The target was bacterial NADPH-dependent 7-cyano-7-deazaguanine reductase.

Target sequence: MSDTASFRDTLEVFENPAPTRNFTIEHHCPEFTSVCPKTGQPDYGTIVFTYVPDRVCVELKSLKMYLQKFRNEGIFYEQVTNRILDDFVAVVQPRKVTVESKWTPRGGLNSNIIVTYPDEA

Starting nanobody, numbered sequentially rather than by an antibody scheme: QVQLVESGGGLVQAGGTLKLSCAASGSISLIIDMAWYRQAPGKQRELVASITGLGRIEYADSVKGRFTISKDNAENTLYLRMNSLKPEDTAVYYCKATQLKNYKLKDYWGQGTQVTVSS

Backbone model:
Amino acid sequence: MSDTASFRDTLEVFENPAPTRNFTIEHHCPEFTSVCPKTGQPDYGTIVFTYVPDRVCVELKSLKMYLQKFRNEGIFYEQVTNRILDDFVAVVQPRKVTVESKWTPRGGLNSNIIVTYPDEA
Amino acid sequence: QVQLVESGGGLVQAGGTLKLSCAASGSISLIIDMAWYRQAPGKQRELVASITGLGRIEYADSVKGRFTISKDNAENTLYLRMNSLKPEDTAVYYCKATQLKNYKLKDYWGQGTQVTVSS
């Protein structure tokens, strides 16, 4: 069994150059893949991060490497999207973030999963 | 490795003033945030005030207008001036520093200083 708890250790950060203002950063990550736990087939999608940094911003090469760690993980769309949110929040500690996963169609269905920190009231 | 040493705690009557200090030493480059936390008996540790290296300051609602955080960069010392102290401010006060090293955040804590406010 793969231990995914350490995946967040891949994420790196740098100092927010303008911490006295709220600005929004959007990262579109179109090359995401994981494995369907039910069928064993690859799942393909785009992960979109939209966040307002606090003390630090995520370093982009490390974000790419972090997402690539899921390529062989058997994980449902809902599970991986929430996991990515939790890892991003733990490392980057943003004022707010939305993680959206957009999956290629399967069986005539499109899936988009949207998770937000802080949790919506 | 960063070492933090708090001082300035003690016993004071309600309405009084104290000034806490936290001296940072060791490998102190790229400390991007420093903060004061407090923990009263039987309660969880809570943020009191924070300051970044670029000067952004935040306060807990319970202390706004009464407490002032500041930092002396030349002496690498964080301060908390506490005015209009109330018995509910009684707690152990902890200094925290967050260092950015090798593209990672690391938190360091002091051992704390006791503040006791009598009615």

All structures and binding outcomes described here were computed, not measured.

Trial 1 made two changes to the starting nanobody, L54W in CDR2 and K104W in CDR3. L54 had rested against target P19, and K104 had hydrogen-bonded to the backbone of target D9 and L11. Predicted affinity fell, and the starting design remained the current lead. The variant could not be placed reliably, so its contacts were unknown. Two bulky indole rings may have been hard to accommodate, and tryptophan would poorly mimic lysine's flexible amine.

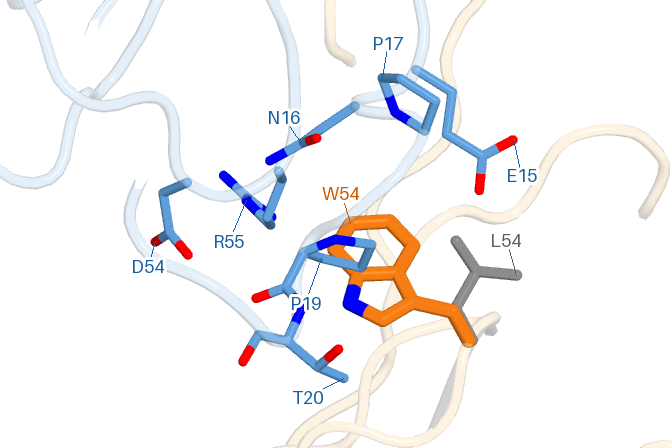
L54W laid onto the earlier pose, with the old side chain gray, the new one orange, and target residues including P19, T20 and D54 blue. Each close-up shows one of several predicted models, with close polar atoms joined by dashes; the text counts only contacts that most of the models share.

Trial 2 combined L54Y, at the contact with target P19, with L100V in CDR3, where leucine had lain along target strand residues V13, F14 and E15. The pair came out behind in the prediction and was dropped. No dependable binding geometry emerged. Valine may have been too short to cover the strand, or tyrosine too large beside the proline.

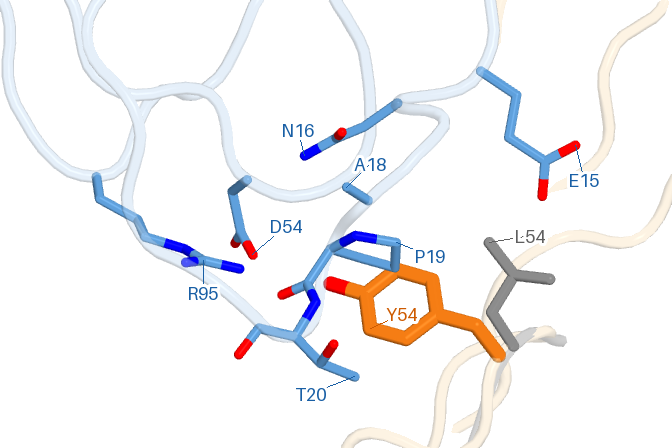
L54Y superimposed on the earlier pose, near target A18, P19 and T20.

Trial 3 introduced L100Y and Y103E in CDR3. L100 had covered target V13 to E15, while Y103 had leaned on target E12 and shared a backbone-to-backbone hydrogen bond with V13. Predicted affinity was far lower, and neither change was kept. The model found no convincing placement. A glutamate near target E12 plausibly brought charge repulsion, although the larger ring at binder position 100 could also have contributed.

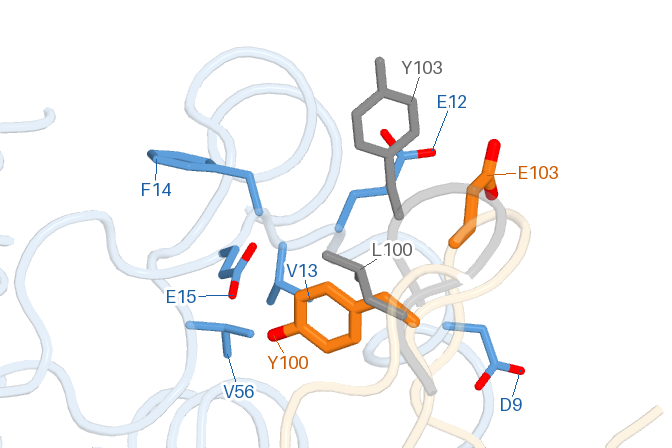
L100Y and Y103E overlaid on the earlier pose, beside target E12, V13, F14 and E15.

Trial 4 paired Y103F with L105S. Binder Y103 had contacted target E12 and V13, and L105, also in CDR3, had nestled against target V13 and V56. The modelled interface deteriorated sharply, leaving the current lead in place. The variant's orientation was uncertain. Since phenylalanine preserved the ring, the loss of a hydrophobic side chain against two valines seemed the likelier cause, but a role for the tyrosine hydroxyl was not excluded.

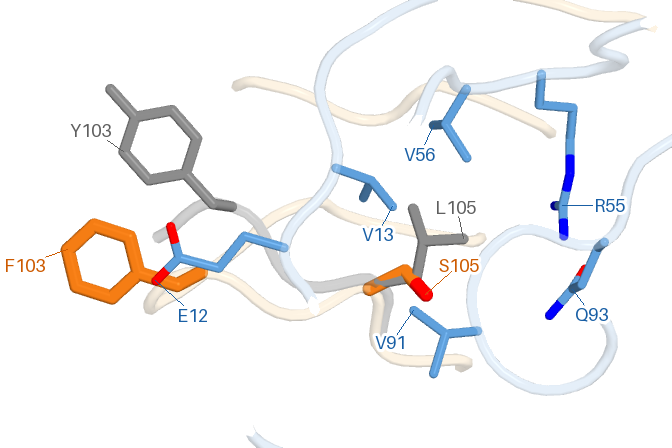
Y103F and L105S laid onto the earlier pose, with target E12, V13, V56 and V91.

Trial 5 exchanged two leucines for their isomer through L54I and L105I. The first had touched target P19, and the second target V13 and V56. Predicted affinity was lower, and the changes were discarded. No trustworthy pose was obtained. With size and hydrophobicity nearly conserved, the result suggested that at least one site was sensitive to where the side chain branched.

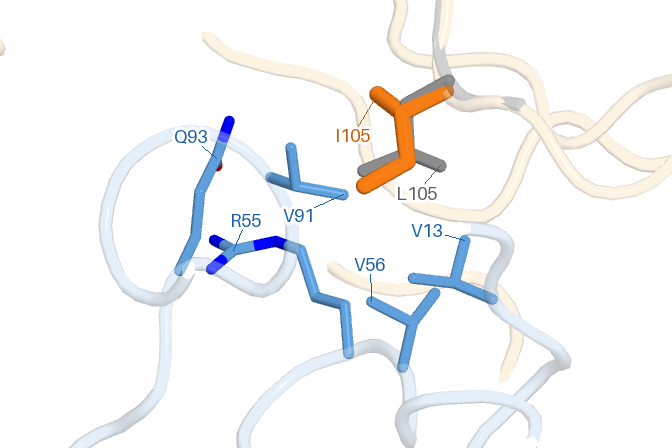
L105I with target V13, R55, V56, V91 and Q93.

Trial 6 tested D33E alone, in CDR1, where aspartate had sat against target R55 and formed a salt bridge with it. Predicted affinity was essentially unchanged, so the starting design stayed the current lead. Glutamate maintained both interactions, suggesting that the flexible arginine could accommodate an acid one methylene longer.

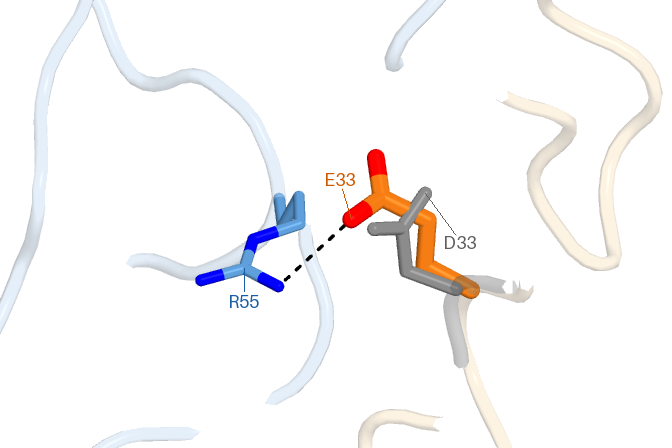
D33E beside target R55.

Trial 7 made the CDR2 changes T52I and G55D, at positions that had lacked any consistent target contact. Predicted affinity rose greatly, and this variant became the current lead. In a shifted pose, binder I52 lay against target Q93, and binder D55 formed a salt bridge with target R95. Binder L30 replaced I32 against target E15, and binder T98 lost its hydrogen bond to target R55. Binder R56 settled against target D54, hydrogen-bonded to the backbone of target Q93 and was no longer close to the positive charge of target R95. The gain could have come from added packing, charge pairing or the wider rearrangement, and neither change was tested alone.

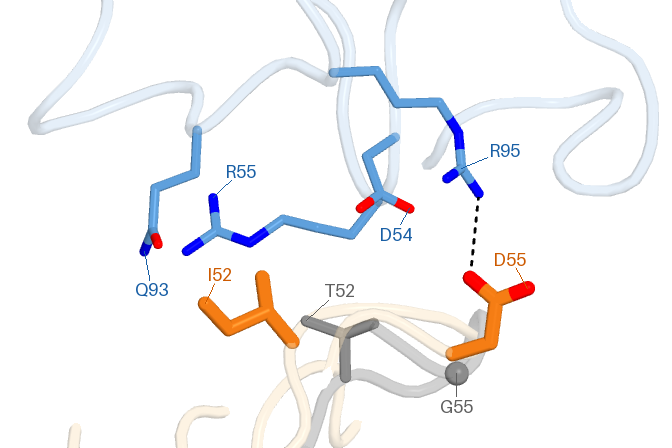
T52I and G55D with target D54, R55, Q93 and R95, the old binder laid onto the new pose.

Trial 8 applied D33N to the current lead, neutralizing the aspartate that had paired with target R55. The modelled interface improved, and the change was carried forward with T52I and G55D. N33 gave up the salt bridge and hydrogen-bonded to target Q93. Binder L54 gained a backbone hydrogen bond to target D54 and contact with target R55, although binder R56 again approached target R95. An amide, which can both donate and accept hydrogen bonds, may have suited the shifted pose better than an acid.

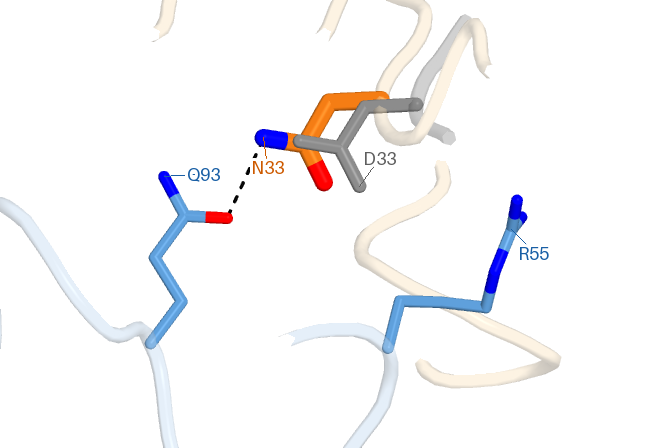
D33N with target R55 and Q93.

Trial 9 introduced I31K in CDR1, where isoleucine had only grazed target R55. The variant came out far behind in the prediction and was set aside. Its position on the target was unresolved. The slight original contact did not explain so large a loss, but a longer, positive side chain near the arginine might have caused crowding or repulsion.

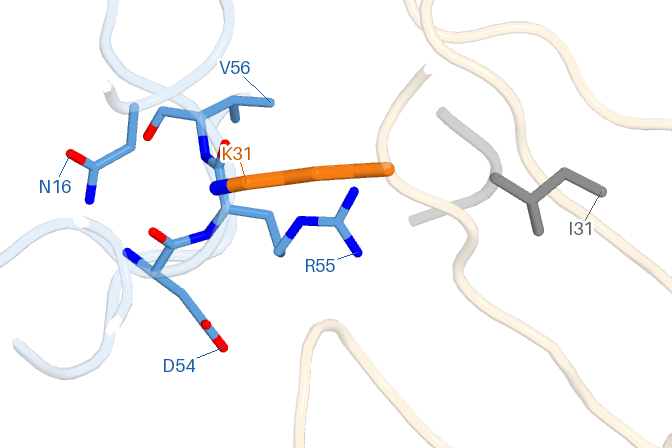
I31K overlaid on the earlier pose, near target N16, D54, R55 and V56.

Trial 10 reversed a binder charge with D55K, replacing the salt-bridge partner of target R95. Predicted affinity stayed about the same, and the current lead kept its aspartate. K55 made no persistent target contact, and binder R56 was no longer near target R95. Relief of that repulsion may have offset the lost bridge, or the bridge may have contributed little. Either way, the advance in trial 7 did not appear to require an acid here.

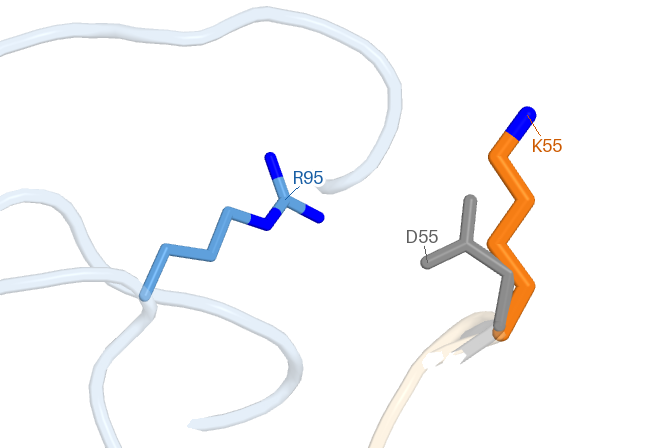
D55K beside target R95.

Trial 11 tested L30Y at the CDR1 leucine that had rested on target E15. Predicted affinity fell, so leucine was retained. Tyrosine still reached E15, but binder Y103 lost a contact with target E59. The larger ring may have nudged the nanobody enough to loosen the fit of CDR3.

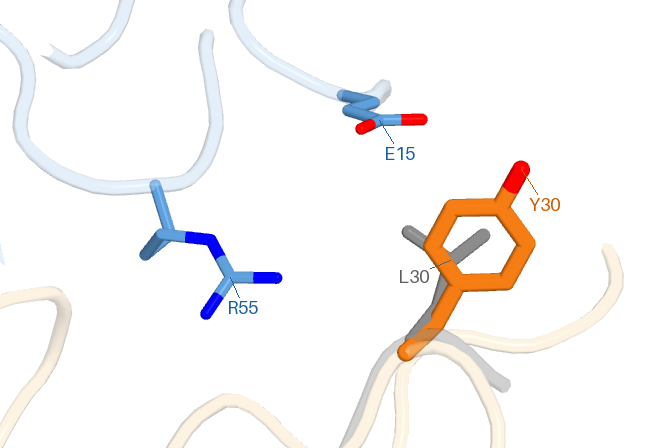
L30Y with target E15 and R55.

Trial 12 added a side chain in CDR2 through G53L. The glycine had made only glancing contact with target D54 and R55. The modelled interface deteriorated severely, and the change was rejected. No reliable complex was predicted. There may have been no room for a side chain so near the target loop, or CDR2 may have needed a backbone shape favored by glycine.

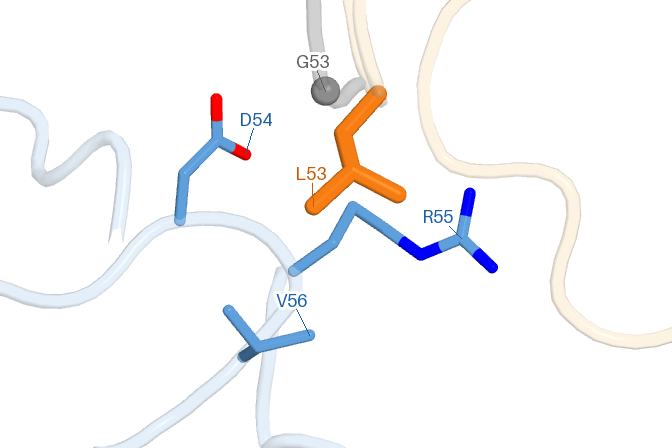
G53L laid onto the earlier pose, against target D54, R55 and V56.

Trial 13 combined I31Y and L54P. Binder I31 had brushed target R55, while binder L54 had contacted target P19, T20 and R55 and made a backbone hydrogen bond to target D54. Predicted affinity was much lower, and the current lead stood. The variant adopted no clear pose. Proline, which lacks a backbone NH and restricts loop shape, could have disrupted both hydrogen bonding and packing. Tyrosine might also have crowded position 31, which had already proved sensitive.

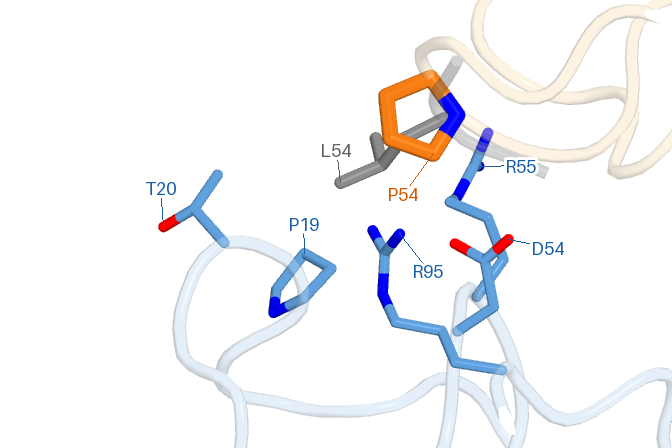
L54P superimposed on the earlier pose, with target P19, T20, D54 and R55.

Trial 14 paired L30N with K104V. L30 had lain against target E15, and K104 had touched target E12 while hydrogen-bonding to the backbone of target D9 and L11. Predicted affinity fell steeply, and both changes were dropped. N30 merely skimmed target E15 and R55, and V104 held no regular contact, although binder L105 gained one with target V91. The shorter side chains probably weakened two separate attachment points, in unknown proportions.

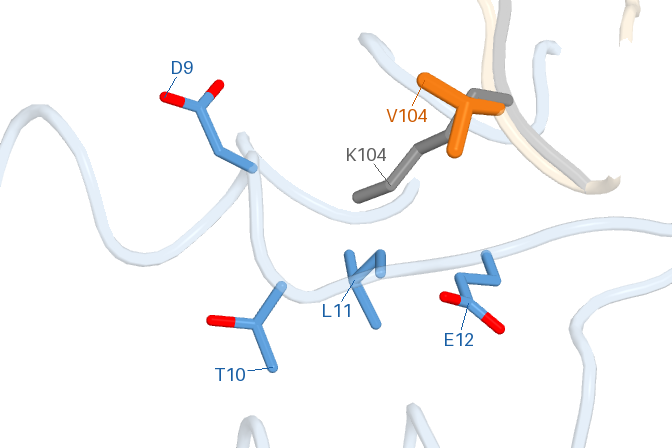
K104V with target D9, T10, L11 and E12.

Trial 15 made the change G53R, at the glycine lying just within reach of target D54 and R55. This variant finished far behind in the prediction and was not kept. It could not be positioned with confidence. Repulsion from target R55 was possible, but the similar result with leucine pointed to limited space or backbone geometry as a shared cause.

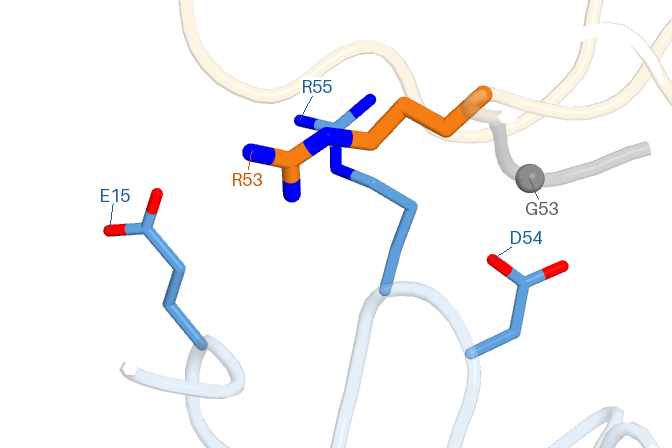
G53R overlaid on the earlier pose, near target E15, D54 and R55.

Trial 16 introduced I32Y in CDR1 and R56L in CDR2. Binder I32 had pressed against target R55. Binder R56 had lain against target D54 in a salt bridge and hydrogen-bonded to the backbone of target Q93 and P94, despite nearby R95. Predicted affinity was far lower, and the current lead was retained. The new contacts could not be established. Leucine could supply none of arginine's polar interactions, a plausible cause, though added bulk at position 32 may also have mattered.

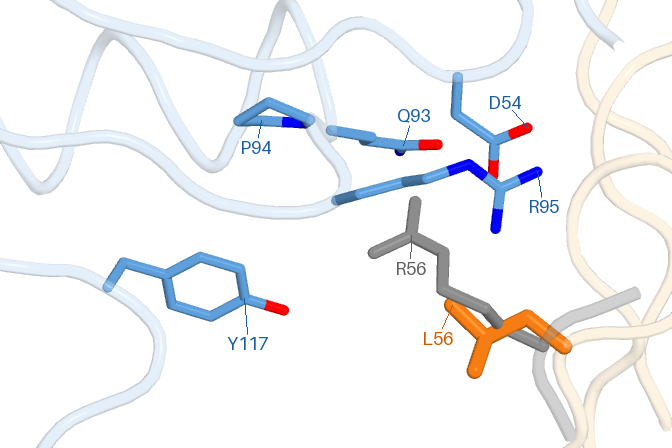
R56L laid onto the earlier pose, with target D54, Q93, P94 and R95.

Trial 17 combined R56H with K104F. Binder R56 had engaged target D54, Q93 and P94, and binder K104 had engaged target D9, L11 and E12. The modelled interface deteriorated greatly, and the pair was discarded. No credible binding mode was found. Both changes replaced long, positively charged hydrogen-bond donors with rings, which probably served the target's acids and backbone carbonyls poorly, but their effects were not separated.

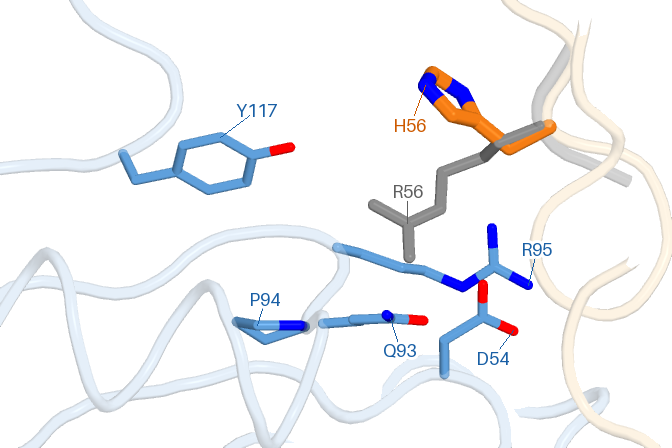
R56H superimposed on the earlier pose, with target D54, Q93, P94 and R95.

The best design overall came from trial 8 and carried D33N, T52I and G55D. Its predicted affinity was far higher than that of the starting nanobody, and its interface was modelled with moderate confidence.

Final sequence: QVQLVESGGGLVQAGGTLKLSCAASGSISLIINMAWYRQAPGKQRELVASIIGLDRIEYADSVKGRFTISKDNAENTLYLRMNSLKPEDTAVYYCKATQLKNYKLKDYWGQGTQVTVSS

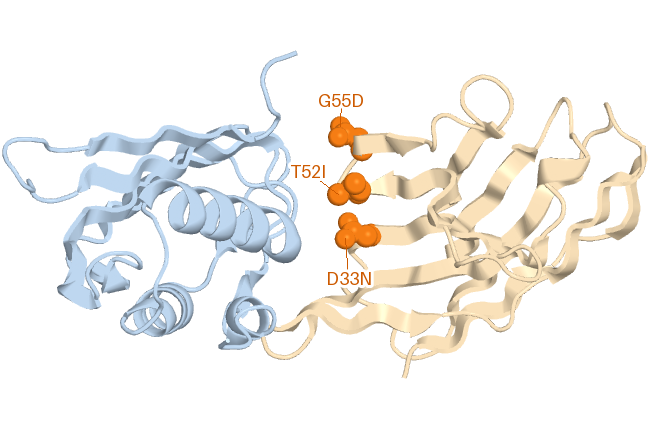
The whole final complex, with the target pale blue, the binder pale orange, and the side chains from D33N, T52I and G55D as orange spheres.

The predictions favored a binder that covered the target's E12 to E15 strand while engaging neighboring loops. Along the strand, this meant leucines at binder positions 30, 100 and 105 and tyrosine at 103, with lysine at 104 reaching the backbone of target D9 and L11. At the loops, it meant aliphatic side chains at binder positions 32, 52 and 54, a neutral amide at 33 facing target Q93, and arginine at 56 linking target D54 to the backbone of Q93 and P94. Among these positions, only 30 and 33 were tested singly, so the other preferences rested on modelled contacts and paired changes. Binder position 55 tolerated either charge. The predictions disfavored bulky replacements for binder G53, lysine at 31 and tyrosine at 30, along with paired changes that reshaped the contacting leucines or removed the long, positive side chains at 56 and 104.